# Substitutions in a nanobody against a Sedimentibacter cupin

The target is a cupin domain-containing protein from Sedimentibacter.

Target sequence: MNYRNTESSIVFNDNQFTKKIVFEDENVLSFVLNFKPGQSLPNHQHENSDLIFIVIQGKGEVQVGEEVQKIQKGSAVLAKGKESFGIPSVEEDLSIFVTLTPKPNNTKFAQEIG

Starting nanobody, numbered sequentially along the chain: QVQLQESGGGLVQPGGSLRLSCAASGFTLRLYPNYWVRQAPEKGLEWVSTITPRRGLTYYKDSVKGRFTVSRDNAKNTLYLQMNSLKPEDAAQYYCAKPNDSFSLDDVSLDAEIYRGQGTQVTVSS

A model of the two together, with the target as the first chain:
């Protein structure tokens, strides 16, 4: 059984958001992103992977393509590989559990941020 | 072509004030989060302040809260940082910044997240 408690992956940094790897195999890359208010995630794409996330805690906004949506604990988002995805604003300490499937081809994805 | 041009830096005494300006071209500031970041000699890049897209909510590093004010003039496409009660530890090269259009979650540094201008120097003499 591969088990992790995502609470251990809730870690903040004053200078930038953090990325903490939870699961990684051939088909799945999962991590927690953590943001303090005033931090953000630039819009970007994962061309060959679908991105799914759920909000563990906090409040902010997600952008998919040109659409912006407020998010809070329990919000779930799907961004298909051709859709841009970002977190343009964070209002309360935000933690999101993110899964990319299939795992992106770039081997750099195993690196943690923050 | 995206450009950010900072100005307004200089030499001040402790307790003094400066107003930094950042003229943006090639993109609309209001549609992105905008940042002020700084770098002191032999130190890494440090986040100072953010103003959010559209609504313009403002956030500050704890050590500058109450002393610094970020603002945005949408008509002039210009970002400002009003710095009051300056301390020697505030001395740094100051940059305005926007999210990097080439960003990937593979990147591991603050410098990779942002596009910034050339910067303006703030010196606080004790």

Every structure and every effect on binding described here is computed rather than measured.

## CDR3 and CDR1

Q: Is V108S expected to enhance or reduce affinity?

A: It is expected to reduce it greatly. Binder Val108 rests against target Ile113, whereas the serine variant cannot be placed reliably on the target. A small polar side chain probably suits this hydrophobic contact poorly.

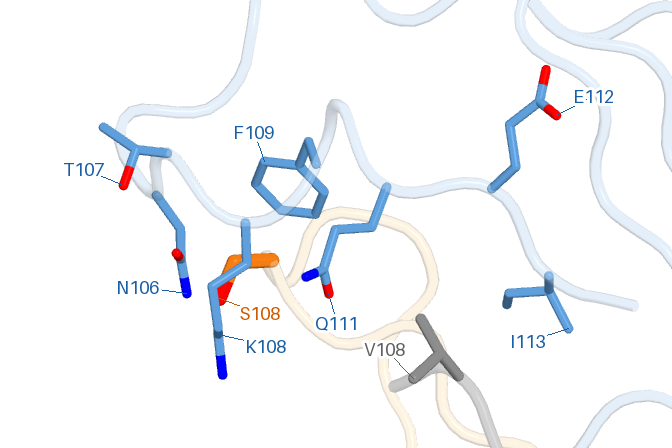
V108S laid onto the earlier pose near target Phe109 and Ile113, with the old side chain gray, the new one orange and target residues blue. In every panel, a dashed line is a polar contact in that particular model; the text counts only contacts that most of the models share.

Q: Is the F103Y variant predicted to bind worse?

A: Yes, far worse. Binder Phe103 nestles among target Phe17, Leu41, Pro42 and His44, and tyrosine yields no dependable complex. This largely nonpolar patch may have no room or partner for the added hydroxyl.

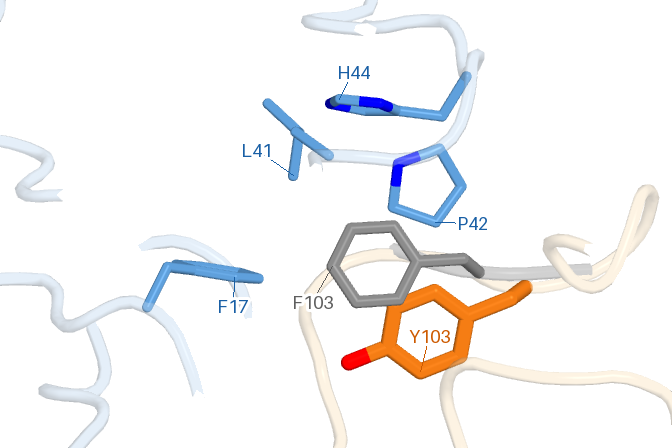
F103Y with target Phe17, Leu41, Pro42 and His44.

Q: Does D106Y retain less predicted affinity than the running best?

A: Yes, it retains less. Binder Asp106 hydrogen-bonds to target Asn106 and touches target Lys108 and Phe109. Tyrosine keeps only the lysine contact, a loss that apparently outweighs a new hydrogen bond from binder Tyr59 to the backbone of target Val90.

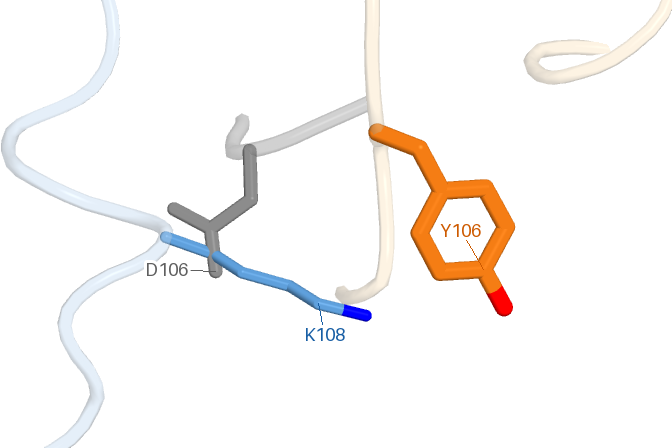
D106Y beside target Lys108, with the old binder laid onto the new pose.

Q: Is V108I expected to raise or lower affinity?

A: It is expected to lower it. Isoleucine keeps valine's contact with target Ile113 and adds a backbone hydrogen bond to target Gln16, so the contacts do not explain the decline.

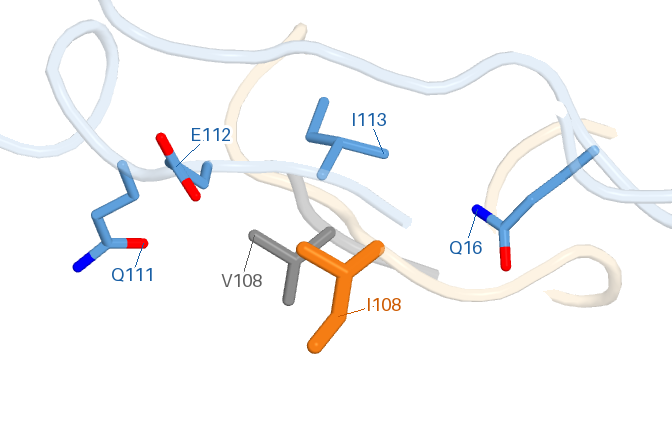
V108I with target Gln16 and Ile113.

Q: Is the variant combining P33N and L110N predicted to bind worse?

A: Yes, far worse. Binder Pro33 in CDR1 lies against target Ser40, and binder Leu110 in CDR3 against target Gln16. With both replaced, the binding arrangement is uncertain. Losing proline's rigidity or leucine's nonpolar surface could be responsible.

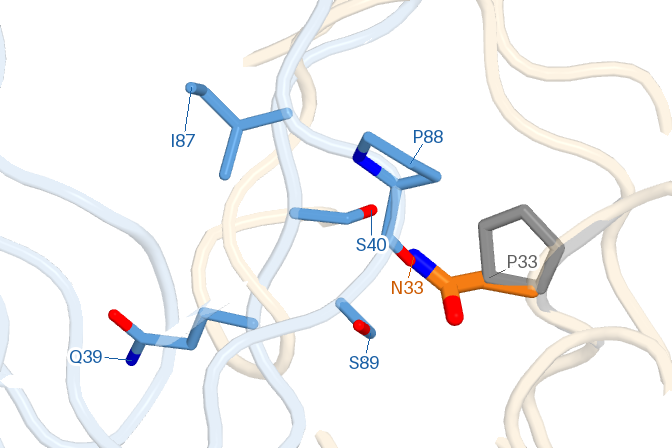
P33N laid onto the earlier pose near target Ser40 and Pro88.

Q: Does F103L retain less modelled affinity than the running best?

A: Yes, much less. No convincing complex emerges when leucine replaces the ring that meets target Phe17, Leu41, Pro42 and His44. Since tyrosine also fares badly, the patch seems to need phenylalanine's particular shape as well as its hydrophobicity.

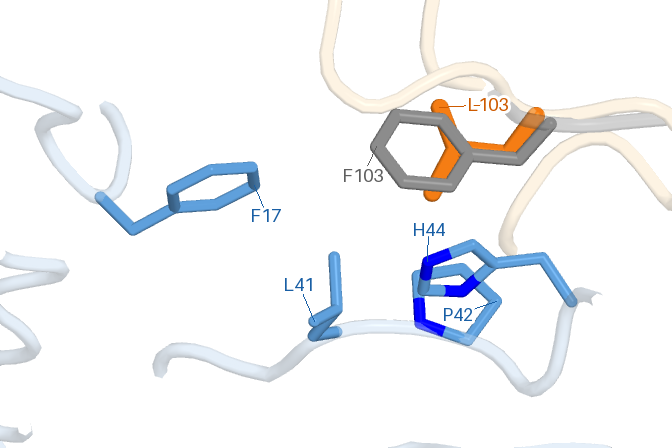
F103L with target Phe17, Leu41, Pro42 and His44.

Q: Is P33Q expected to strengthen or weaken binding?

A: It is expected to weaken it sharply. Proline contacts target Ser40, while the glutamine variant has no trustworthy placement. The compact, rigid proline may help hold CDR1 in shape.

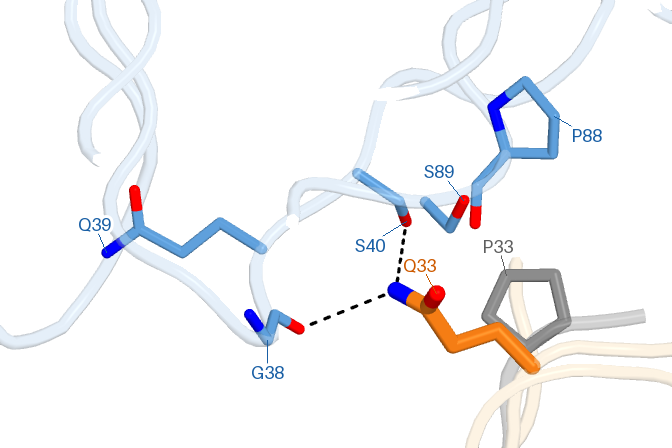
P33Q near target Ser40, Pro88 and Ser89.

Q: Is the D111E variant predicted to bind worse?

A: No, better, and it replaces the starting design as the running best. Neither aspartate nor the longer glutamate makes a lasting target contact from this CDR3 position, so the contacts leave the gain unexplained.

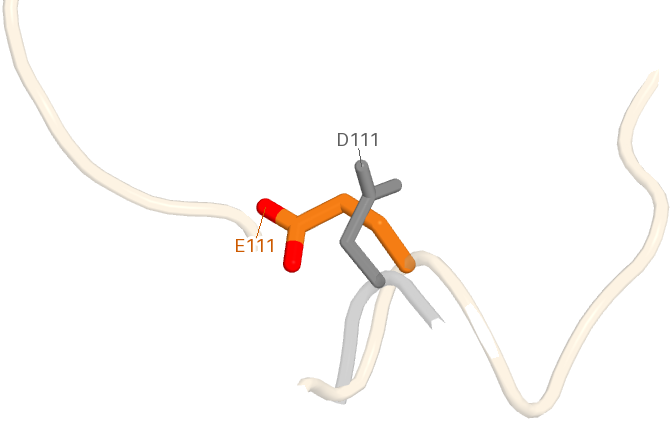
D111E, with no target residue close enough to be drawn.

## CDR2 and CDR3

Q: Does Y59F retain less predicted affinity than the running best?

A: No, about the same, and it is not kept at this stage. Either ring at this CDR2 position lies against target Pro37 and Gly38, suggesting that the hydroxyl contributes little.

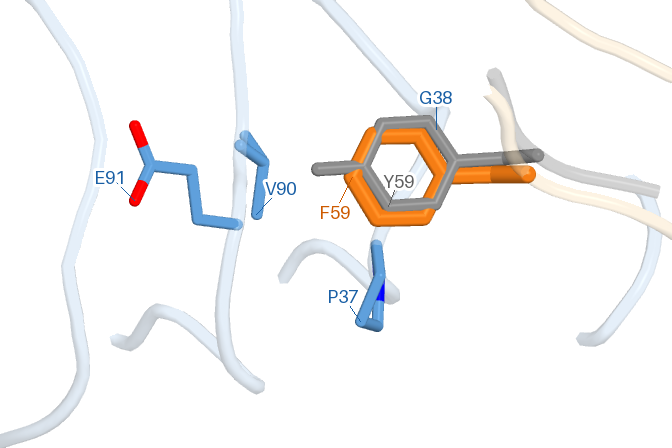
Y59F with target Pro37, Gly38, Val90 and Glu91.

Q: With D111E in place, is F103L expected to enhance or reduce affinity?

A: It is again expected to reduce it greatly. Removing the ring from the target's Phe17 and Pro42 patch leaves no reliable pose, and binder Glu111 does not compensate.

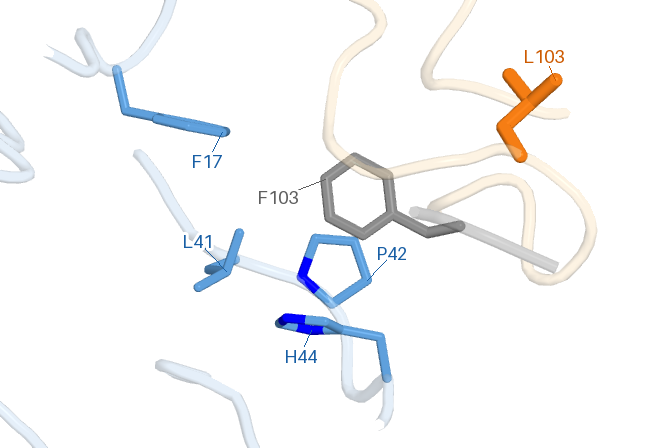
F103L among target Phe17, Leu41, Pro42 and His44.

Q: Is the variant with T50N and P99W predicted to bind worse?

A: Yes, far worse. Binder Thr50 in CDR2 touches target Gly38 and hydrogen-bonds to its backbone, while binder Pro99 in CDR3 meets target Pro42. The variant cannot be positioned with confidence. Asparagine may miss the hydrogen bond or tryptophan may crowd the interface, but their effects cannot be separated.

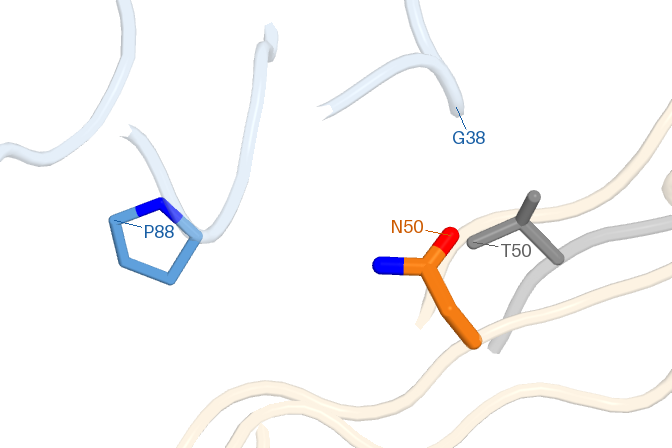
T50N with target Gly38 and Pro88.

Q: Does E113Y retain less computed affinity than the running best?

A: No, about the same, and it is not carried forward. Binder Glu113 in CDR3 hydrogen-bonds to target Gln16 and touches target Phe17. Tyrosine gives up the bond, keeps the Phe17 contact and reaches target Pro42, apparently an even trade.

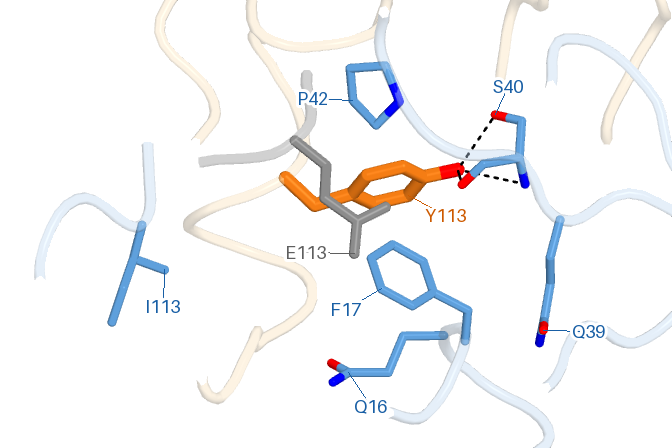
E113Y with target Gln16, Phe17 and Pro42.

Q: Is Y59R expected to raise or lower affinity?

A: It is expected to lower it steeply. Tyrosine covers target Pro37 and Gly38, but arginine leaves the complex poorly defined. Given that phenylalanine is tolerated, this target loop probably prefers a flat ring to a flexible, charged chain.

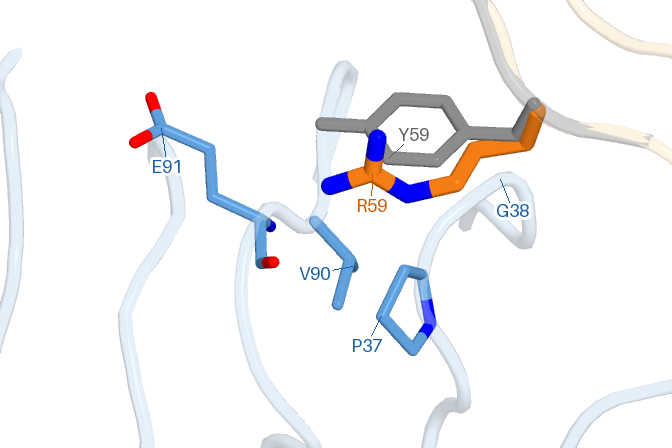
Y59R laid onto the earlier pose near target Pro37, Gly38 and Glu91.

Q: Is the S109H variant predicted to bind worse?

A: Yes, far worse. Binder Ser109 in CDR3 only grazes target Gln16, yet histidine gives no dependable pose. So light a contact does not explain the loss, though the loop may need a small residue here.

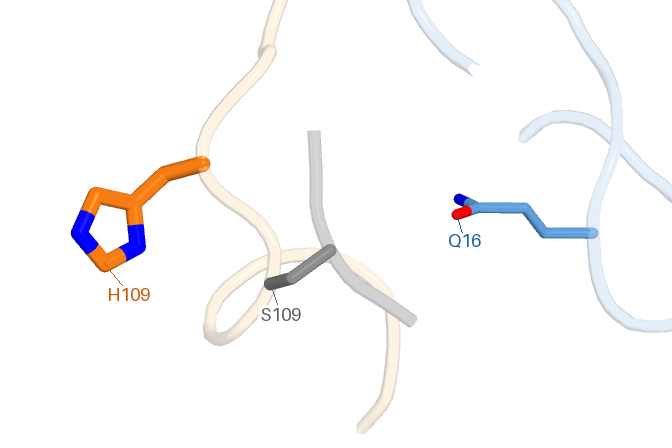
S109H laid onto the earlier pose beside target Gln16.

## Across the three binding loops

Q: With D111E in place, does P33Q retain less predicted affinity than the running best?

A: Yes, much less. Binder Pro33 now only brushes target Ser40 and Pro88, but glutamine again leaves the binder's placement uncertain. This fits a role for proline in shaping its own loop.

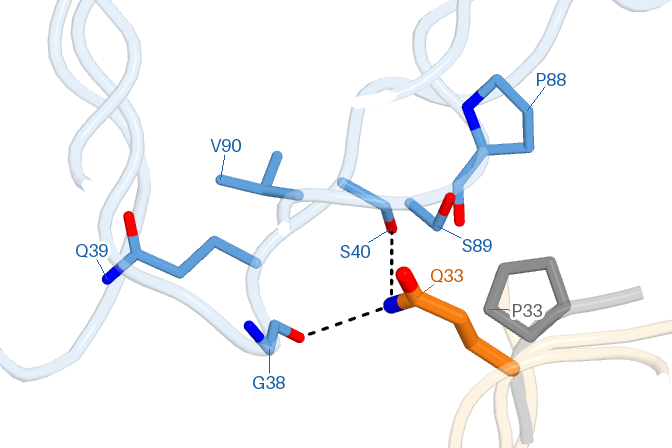
P33Q near target Ser40, Pro88 and Val90.

Q: Are Y35W and S104K together expected to enhance or reduce affinity?

A: They are expected to reduce it greatly. Binder Tyr35 in CDR1 hydrogen-bonds to target Ser40, whereas tryptophan merely skims target Gly38 and Ser40. In CDR3, Ser104 lightly touches target Phe109, and lysine finds no steady partner. The lost hydrogen bond is a plausible cause, but neither substitution is tested alone.

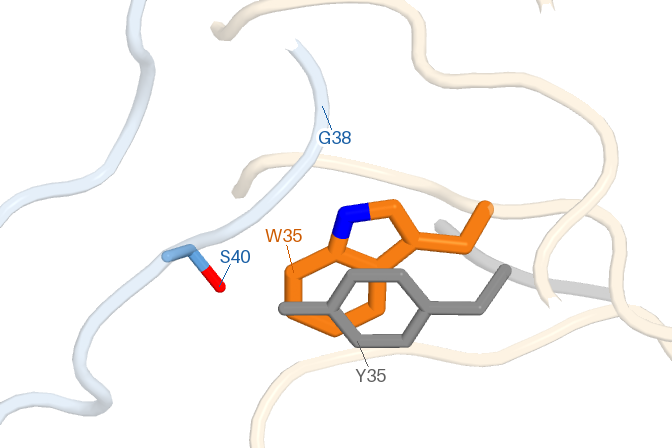
Y35W with target Gly38 and Ser40.

Q: Is the variant with L105S and E113M predicted to bind worse?

A: Yes, worse. Binder Leu105 in CDR3 contacts target Phe17, Phe31, Leu41, His44 and Phe109, while serine reaches only target Lys108 and Phe109. Binder Met113 keeps glutamate's contact with target Phe17 and adds Pro42, but lacks the hydrogen bond to Gln16. The binder also shifts, and its Phe103 parts from target Phe17. Losing leucine's hydrophobic packing is a likely cause, though the pairing prevents certainty.

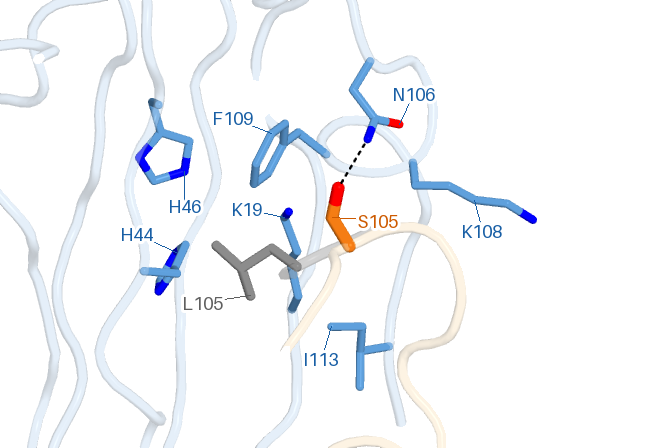
L105S with target His44, Lys108 and Phe109.

Q: Does Y59F with N100S retain less predicted affinity than the running best?

A: No, it holds more, and both substitutions join D111E in the running best. Binder Phe59 meets target Pro37 and Gly38 as tyrosine does, and binder Ser100 in CDR3 grazes target Pro42 as asparagine does. Y59F alone is about neutral, which points to N100S or the combination, but the contacts offer no reason.

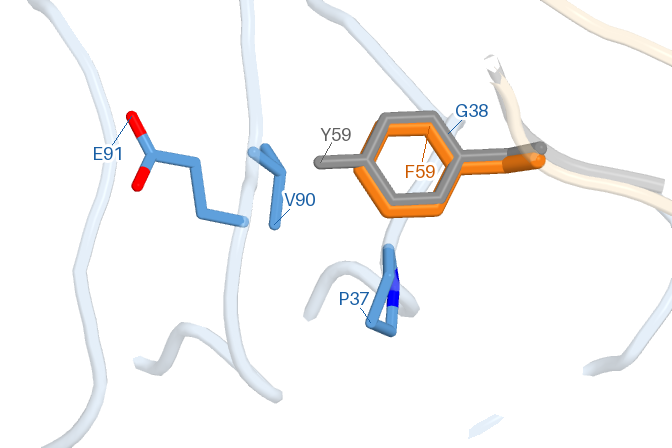
Y59F beside target Pro37, Gly38, Val90 and Glu91.

Q: Is E113T expected to strengthen or weaken binding?

A: It is expected to strengthen it, and it is kept. Threonine loses glutamate's hydrogen bond to target Gln16, stays against target Phe17 and gains target Pro42. Binder Leu105 exchanges target Phe17 for Leu33, while binder Val108 picks up target Phe17. Tyrosine at binder position 113 reaches the same partners as threonine without a gain, albeit in an earlier design, so threonine's compact shape and the nearby repacking may be what matters.

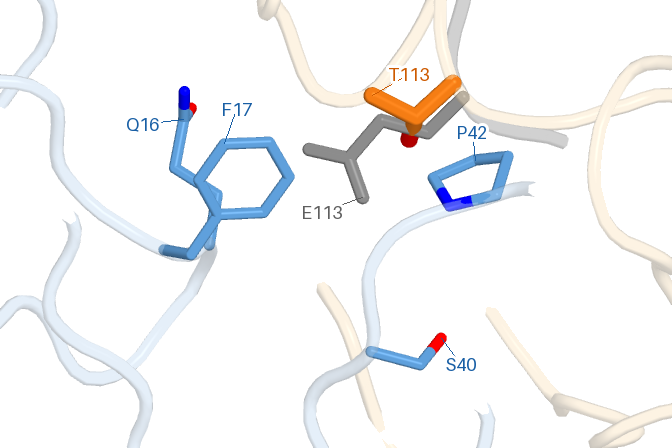
E113T with target Gln16, Phe17 and Pro42.

## The whole interface

The best design overall carries Y59F, N100S, D111E and E113T. It is predicted to bind far better than the starting nanobody, and its interface is modelled with confidence.

Final sequence: QVQLQESGGGLVQPGGSLRLSCAASGFTLRLYPNYWVRQAPEKGLEWVSTITPRRGLTFYKDSVKGRFTVSRDNAKNTLYLQMNSLKPEDAAQYYCAKPSDSFSLDDVSLEATIYRGQGTQVTVSS

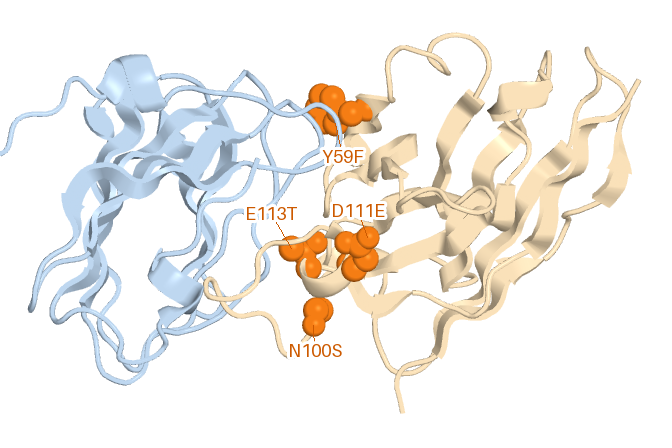
The final complex, with the target pale blue, the binder pale orange and the side chains that differ from the start as orange spheres.

The predictions favor closely fitted hydrophobic side chains in CDR3: Phe103 against target Phe17, Leu41, Pro42 and His44, and probably Leu105 against target Phe31, Leu33, His44 and His46. Around them, they favor compact Val108 and Thr113 beside target Phe17, and Asp106 hydrogen-bonded to target Asn106. They also favor binder Glu111 and, alongside Phe59, Ser100, although direct contacts explain neither gain.

In the other loops, the predictions favor proline at binder position 33 and an aromatic ring at 59 over target Pro37 and Gly38. The hydrogen bonds from binder Tyr35 to target Ser40 and from binder Thr50 to target Gly38 look worth preserving, though that evidence comes from paired substitutions.

The predictions disfavor even conservative replacements of binder Phe103, as well as glutamine at 33, arginine at 59, tyrosine at 106, serine or isoleucine at 108, and histidine at 109. No variant that introduces a bulkier aromatic residue improves predicted binding, so this target appears to reward precise fit more than added size.